# Fitting a minibinder to the loops and helices of YtxJ

The site on the bacterial bacillithiol system redox-active protein YtxJ posed a problem of mixed chemistry. A short, largely nonpolar stretch of valine, cysteine and proline lay among histidines, serines and positively charged side chains. A binder had to cover the nonpolar surface while accommodating polar groups that are costly to take out of water.

Target sequence: MAASEASPVFLYKHSTVCPVSGAALQRLRAFLKQAPPGTPEVLMVKVIESRPVSNAIARTLGVKHESPQLILVRDRRAAWSASHHAITGDAILSALSP

Starting minibinder, 81 residues: QNFLDGYSQKEQIGFMLTDLLDYGYDKKELKELFKDENKAKKNFKRVIKEAKKDKRLFRRLKEYYKRIDMRRLRRFVKKNL

Modelled complex:
């Protein structure tokens, strides 16, 4: 969370057992390969393997836990989130637009 | 307007296992619960009963129970857990 005070960051919650998370990760990776300069850093949280961290994110940011879930954190607050099939390059670009 | 509409069996199973692991089950427990499709429905009902106090999980588990094929669940658990 401290990283979002200097600049926005994405938190990506990933399930290592879920095909939906696998597909979302592929789309996220494809987006990041072509991402414009200034795109926030993406920090991955494996929800099963790092459950205390995953739970702390939901509690601290007040965002209902889902997996896969991508959360834009700005100034220690959740500015935007998308889950499941909504995690797309277009959705990320829209979230970063004013 | 069901939260599982549009998802394949494998995707629904992935959601269900993730929900249970998030809740506090571990992979060994889930493997044991679902390794035998003849006992899987009974074991699933017990899991649903244990989740009663978590309203969101309880509702989701009941939907999974209705939709997930226990033979596919067994195969998924064997391969992925």
């Amino acid at each position: 969370m401290a990283a979002s005070e200097a600049s926005p960051v994405f938190l990506y919650k990933h399930s290592t057992v879920c095909p939906v998370s696998g597909a979302a990760l592929q789309r996220l990776r494809a987006f990041l390969k072509q991402a414009p300069p200034g795109t926030p850093e993406v920090l991955m949280v494996k929800v099963i393997e790092s459950r205390p961290v995953s739970n702390a994110i939901a509690r601290t940011l007040g965002v209902k836990h889902e997996s896969p879930q991508l959360i834009l954190v700005r100034d220690r607050r959740a500015a935007w989130s998308a889950s499941h099939h909504a995690i797309t390059g277009d959705a990320i670009l829209s979230a970063l637009s004013p | 307007q069901n939260f599982l509409d549009g998802y394949s069996q494998k995707e629904q199973i992935g959601f269900m296992l993730t929900d249970l692991l998030d809740y506090g089950y571990d992979k060994k427990e889930l493997k044991e619960l679902f390794k035998d499709e003849n006992k899987a429905k009974k074991n699933f009902k017990r899991v649903i009963k244990e989740a009663k106090k978590d309203k969101r999980l309880f509702r989701r588990l009941k939907e999974y129970y209705k939709r997930i094929d226990m033979r596919r669940l067994r195969r998924f658990v064997k391969k992925n857990l």

All structures and binding effects described here were predicted by computation, and none was measured in an experiment.

The binder's first helix supplied much of the starting interface, helped by its fourth and fifth helices and by loop residues near either end of the chain. Each mutant carried one change and was compared with the template, meaning the best design up to that point.

## The nonpolar stretch

Taken alone, F15L was predicted to bind far more tightly than the starting design. Phenylalanine in the binder's first helix had rested against target C18, V20 and H84, whereas leucine kept C18 and V20 and gave up H84. The smaller side chain probably fitted the nonpolar stretch more comfortably, even though it reached less of the target. This mutant became the template.

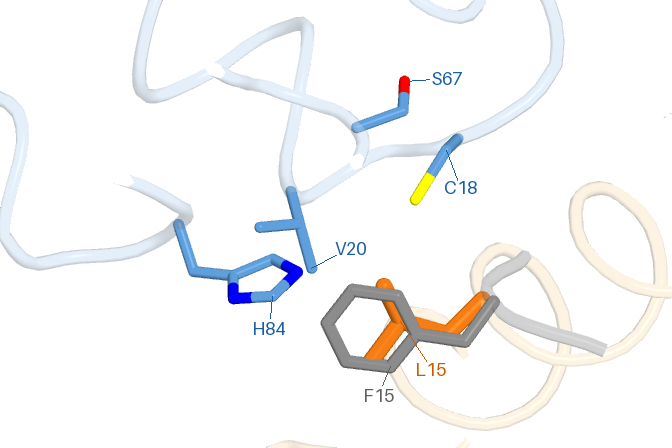
F15L beside target C18, V20, S67 and H84, with the old side chain in gray, the new one in orange and target residues in blue. Here and below, any dashes link polar atoms that lie close in one sampled model; the text counts only contacts that most of the models share.

Predicted affinity went down with F76M. In the binder's fifth helix, both side chains lay against target P19. A flat aromatic ring often sits well on proline, and flexible methionine may have been a poorer partner. F76 stayed.

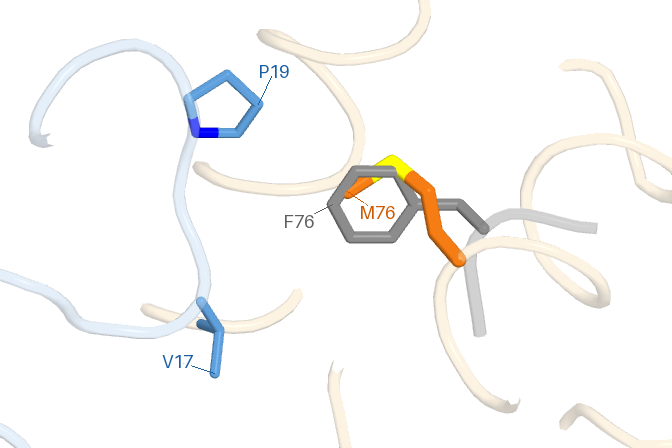
F76M with target V17 and P19.

## The lysine on a target loop

With R56D, the binder was expected to hold the target more strongly. Arginine in its fourth helix had touched target K64, placing like charges together. Aspartate formed a salt bridge with that lysine, and turning repulsion into attraction was the likely benefit. Although binder R60 now brought its own positive charge near K64, the change was carried forward alongside F15L.

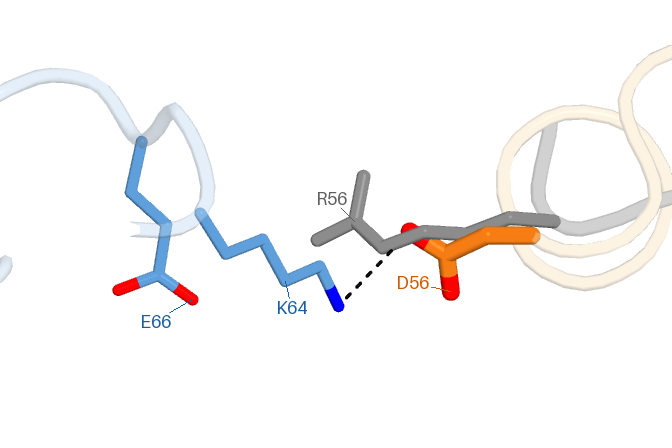
R56D with target K64 and E66.

## Around the target's valines and proline

On its own, Y7L was predicted to bind far less tightly than the template. The tyrosine, in a binder loop, had leaned on target V20 and H85, and with leucine the complex could not be modelled reliably. The ring's reach may have been needed to span those residues, and Y7 was kept.

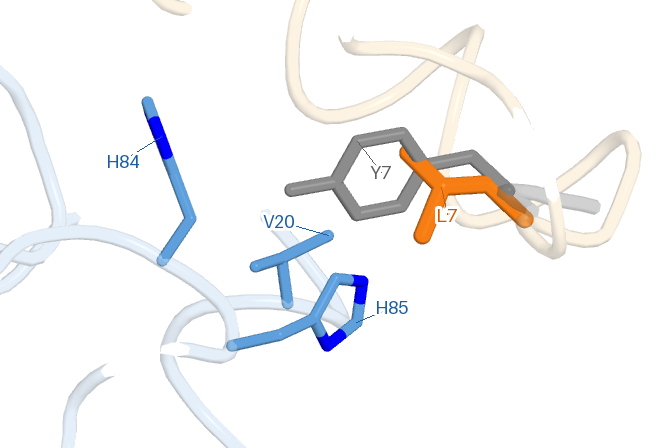
Y7L with target V20, H84 and H85.

Computed affinity fell with L81F. The binder's terminal residue still met target V17, but the contact between binder F76 and target P19 disappeared. The larger ring perhaps disturbed the neighbouring packing, and the template retained leucine.

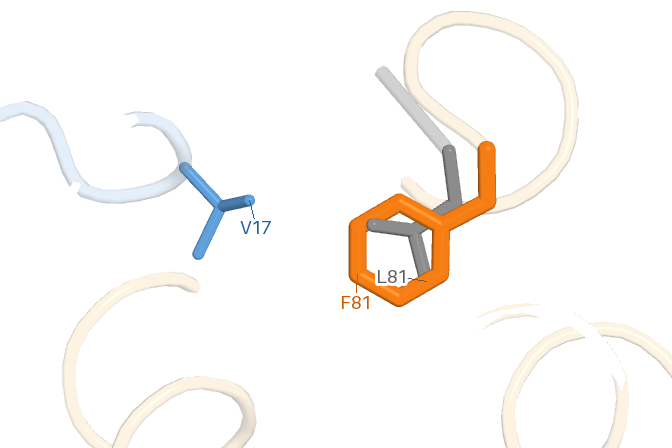
L81F with target V17.

Given G14V, the binder was expected to bind much less strongly. This glycine in the first helix had only grazed target V17, C18 and P19, and the valine mutant had no dependable binding geometry. Glycine probably let the helix approach closely, leaving little room for a branched side chain. The change was dropped.

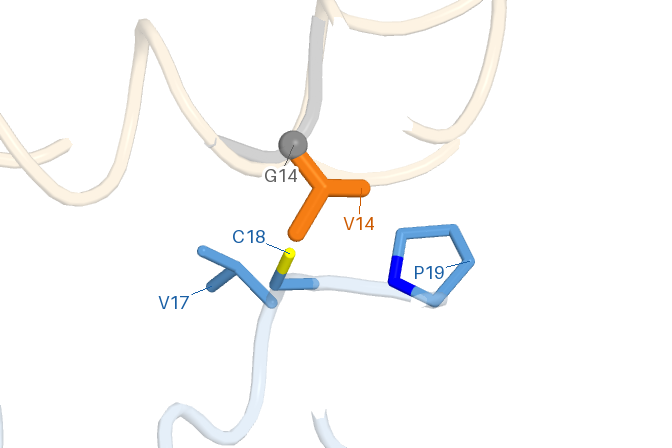
G14V laid onto the earlier design's pose, with target V17, C18 and P19.

By itself, K10M gave far weaker predicted binding and was set aside. Both side chains merely brushed target P19 from the first helix, while elsewhere binder L81 lost its contact with target V17. The local contacts did not explain so large a drop.

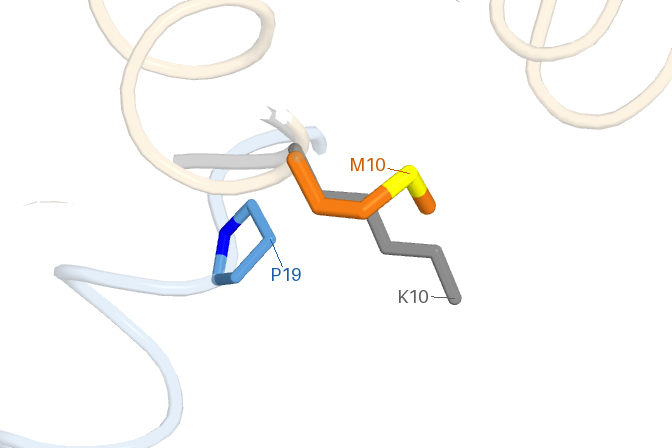
K10M with target P19.

## Between the target's arginine and its nonpolar stretch

Predicted affinity dropped sharply with G24Y. The glycine sat in the loop after the binder's first helix, just within reach of target R51. Tyrosine left the binder's placement uncertain, perhaps through crowding or because the loop needed glycine's backbone freedom. G24 remained.

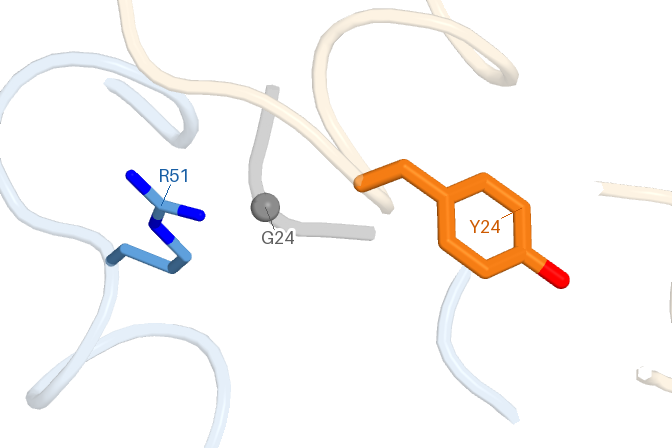
G24Y laid onto the earlier design's pose, with target R51.

With F76Y, the binder was expected to bind about as strongly as before. Tyrosine preserved the contact with target P19 and added a hydrogen bond to the backbone of target V17. That bond may only have repaid the cost of removing water from the hydroxyl. Together with F76M, this suggested that the ring was the useful feature. The template kept phenylalanine.

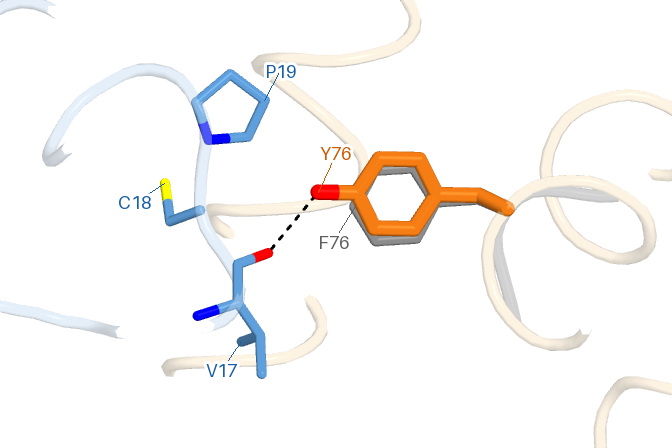
F76Y with target V17, C18 and P19.

Taken alone, D22I was predicted to bind far less tightly. Aspartate, late in the binder's first helix, had touched target H65 and hydrogen-bonded to it, whereas the mutant yielded no trustworthy complex. Isoleucine offers no side-chain hydrogen bond and branches close to the backbone, and either feature could have suited this polar spot poorly. It was not adopted.

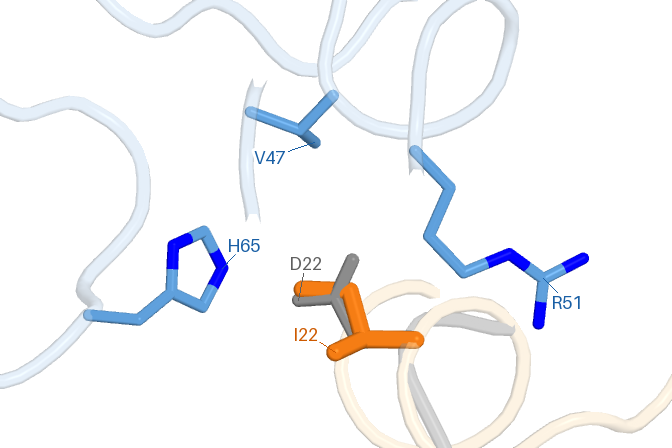
D22I laid onto the earlier design's pose, with target V47, R51 and H65.

Computed affinity fell steeply with L21I. In the template, this first-helix leucine lay against target I48, and its backbone hydrogen-bonded to target R51. With isoleucine, the binder could not be placed with confidence. Since the two side chains are isomers, shape was a likelier cause than hydrophobicity. Leucine stayed.

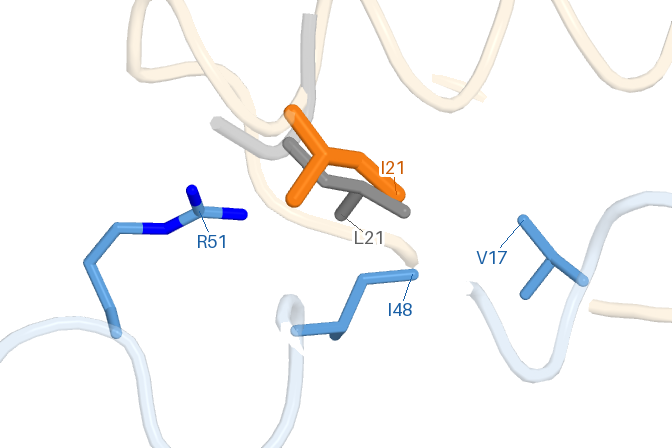
L21I with target V17, I48 and R51.

## The first helix beside the target's proline

Carrying G14M, the binder was expected to bind much less strongly. Glycine's glancing approach to target V17, C18 and P19 gave way to an unreliable model of the complex. Flexible, unbranched methionine had fared as poorly as valine, strengthening the inference that space was lacking. Glycine was again retained.

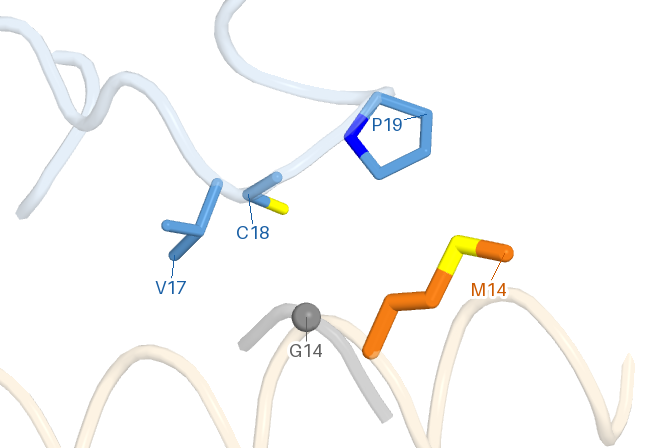
G14M with target V17, C18 and P19.

On its own, E11F gave far weaker predicted binding. The binder's glutamate had rested on target V20, presumably through its methylene groups, and phenylalanine produced no convincing bound arrangement. The ring may have been too bulky, or the position may have needed a polar tip facing water. E11 was kept.

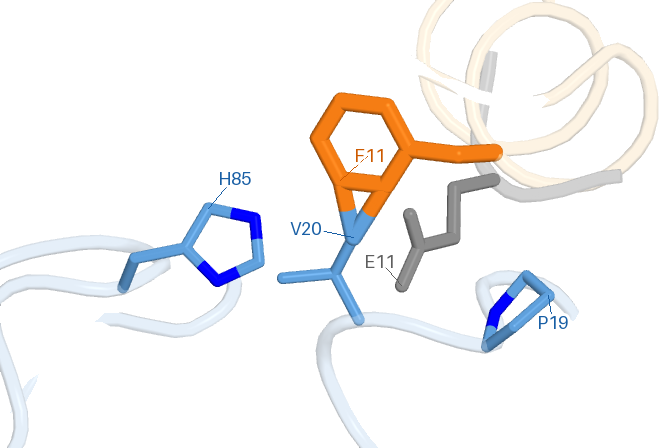
E11F with target P19, V20 and H85.

Predicted affinity stayed about level with K10E. Like lysine, glutamate only skimmed target P19, so a positive charge seemed unnecessary. Set beside K10M, this suggested a preference for a charged, water-friendly side chain of either sign. The template kept lysine.

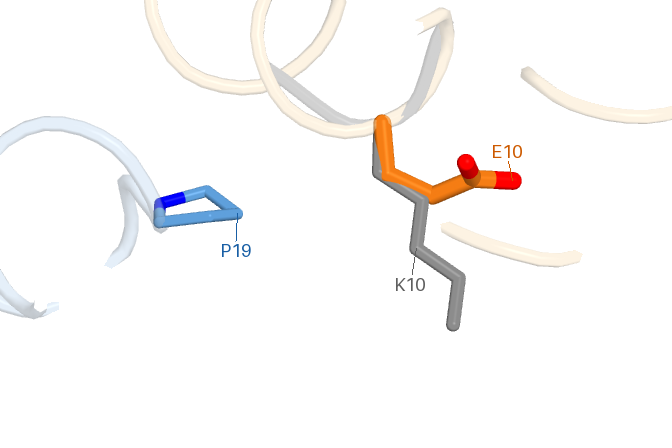
K10E with target P19.

## The middle and end of the first helix

With Y23E, the binder was expected to hold the target much less strongly. Neither side chain made a lasting contact with the target, so the interface offered no direct explanation. The tyrosine may have supported the binder's own fold, and it was retained.

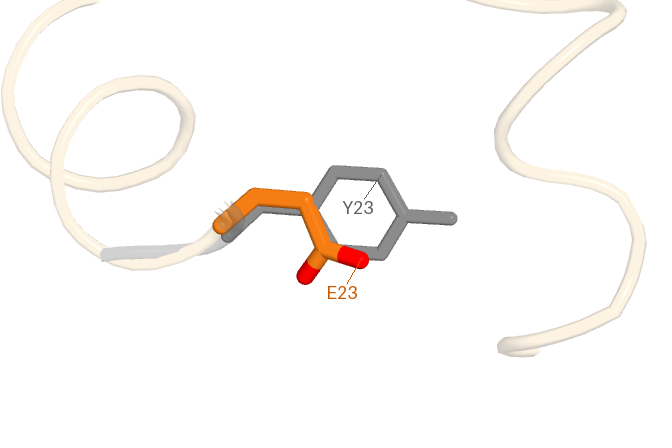
Y23E, with no target residue near enough to be drawn.

Taken alone, the reversal L15F was predicted to bind far less tightly than the template. Phenylalanine regained target H84 while keeping C18 and V20. The preference for leucine therefore held with binder D56 present, again suggesting that fit mattered more than reach. L15 stayed.

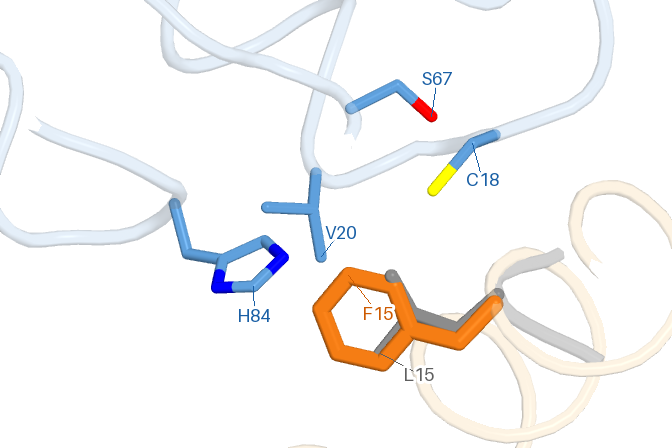
L15F with target C18, V20, S67 and H84.

Predicted affinity rose sharply with D22Y. Aspartate had engaged only target H65. Tyrosine gave up that hydrogen bond but still touched H65, and it also lay against target V47, R51, S54 and N55. It hydrogen-bonded to S54 and to both the side chain and backbone of N55. Its own backbone bonded to target R51, while binder L21 lost its backbone bond to that residue.

Tyrosine probably suited this mixed surface because its ring covered nonpolar atoms while its hydroxyl reached polar partners on the target helix. Isoleucine had offered neither that reach nor a polar tip. This mutant became the template.

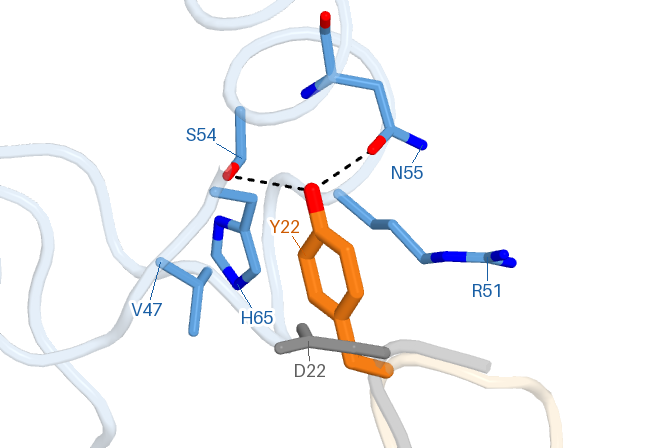
D22Y with target V47, R51, S54, N55 and H65.

## The interface as a whole

The best design overall combined F15L, D22Y and R56D. It was predicted to bind far better than the starting design, and its interface was modelled with confidence.

Final sequence: QNFLDGYSQKEQIGLMLTDLLYYGYDKKELKELFKDENKAKKNFKRVIKEAKKDKDLFRRLKEYYKRIDMRRLRRFVKKNL

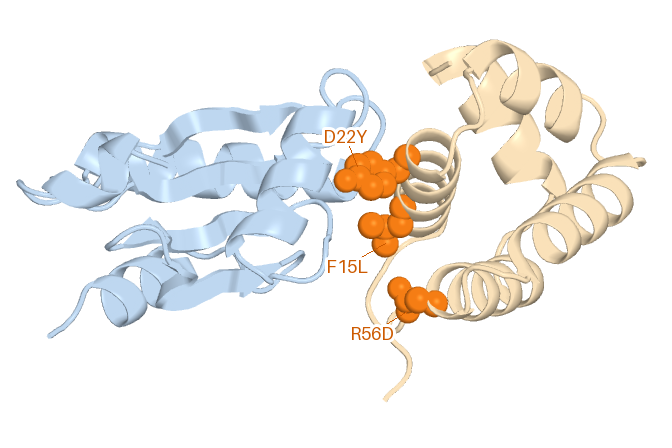
The final complex, with the target in pale blue, the binder in pale orange and the side chains changed by F15L, D22Y and R56D as orange spheres.

The predictions favored a binder helix lying close against the target's nonpolar stretch, with glycine at position 14 and leucine at 15 against target C18 and V20. Further along, they favored leucine at 21 against target V17 and I48, and tyrosine at 22 to combine packing with hydrogen bonds to target S54 and N55. Binder T18 hydrogen-bonded to target S15, although its importance was never tested.

Around that helix, the preferred binder residues were aspartate at 56 opposite target K64, an aromatic ring at 76 on target P19, tyrosine at 7 across target V20 and H85, and leucine at 81 beside target V17. Either lysine or glutamate served at position 10, and binder Y23 was worth keeping despite having no steady target contact.

The predictions disfavored added bulk at binder glycines 14 and 24, isoleucine at 21 or 22, phenylalanine at 11, 15 or 81, methionine at 10 or 76, and arginine at 56. Extra hydrophobic surface was not enough in these models, which favored side chains that matched the local shape and polarity of the target.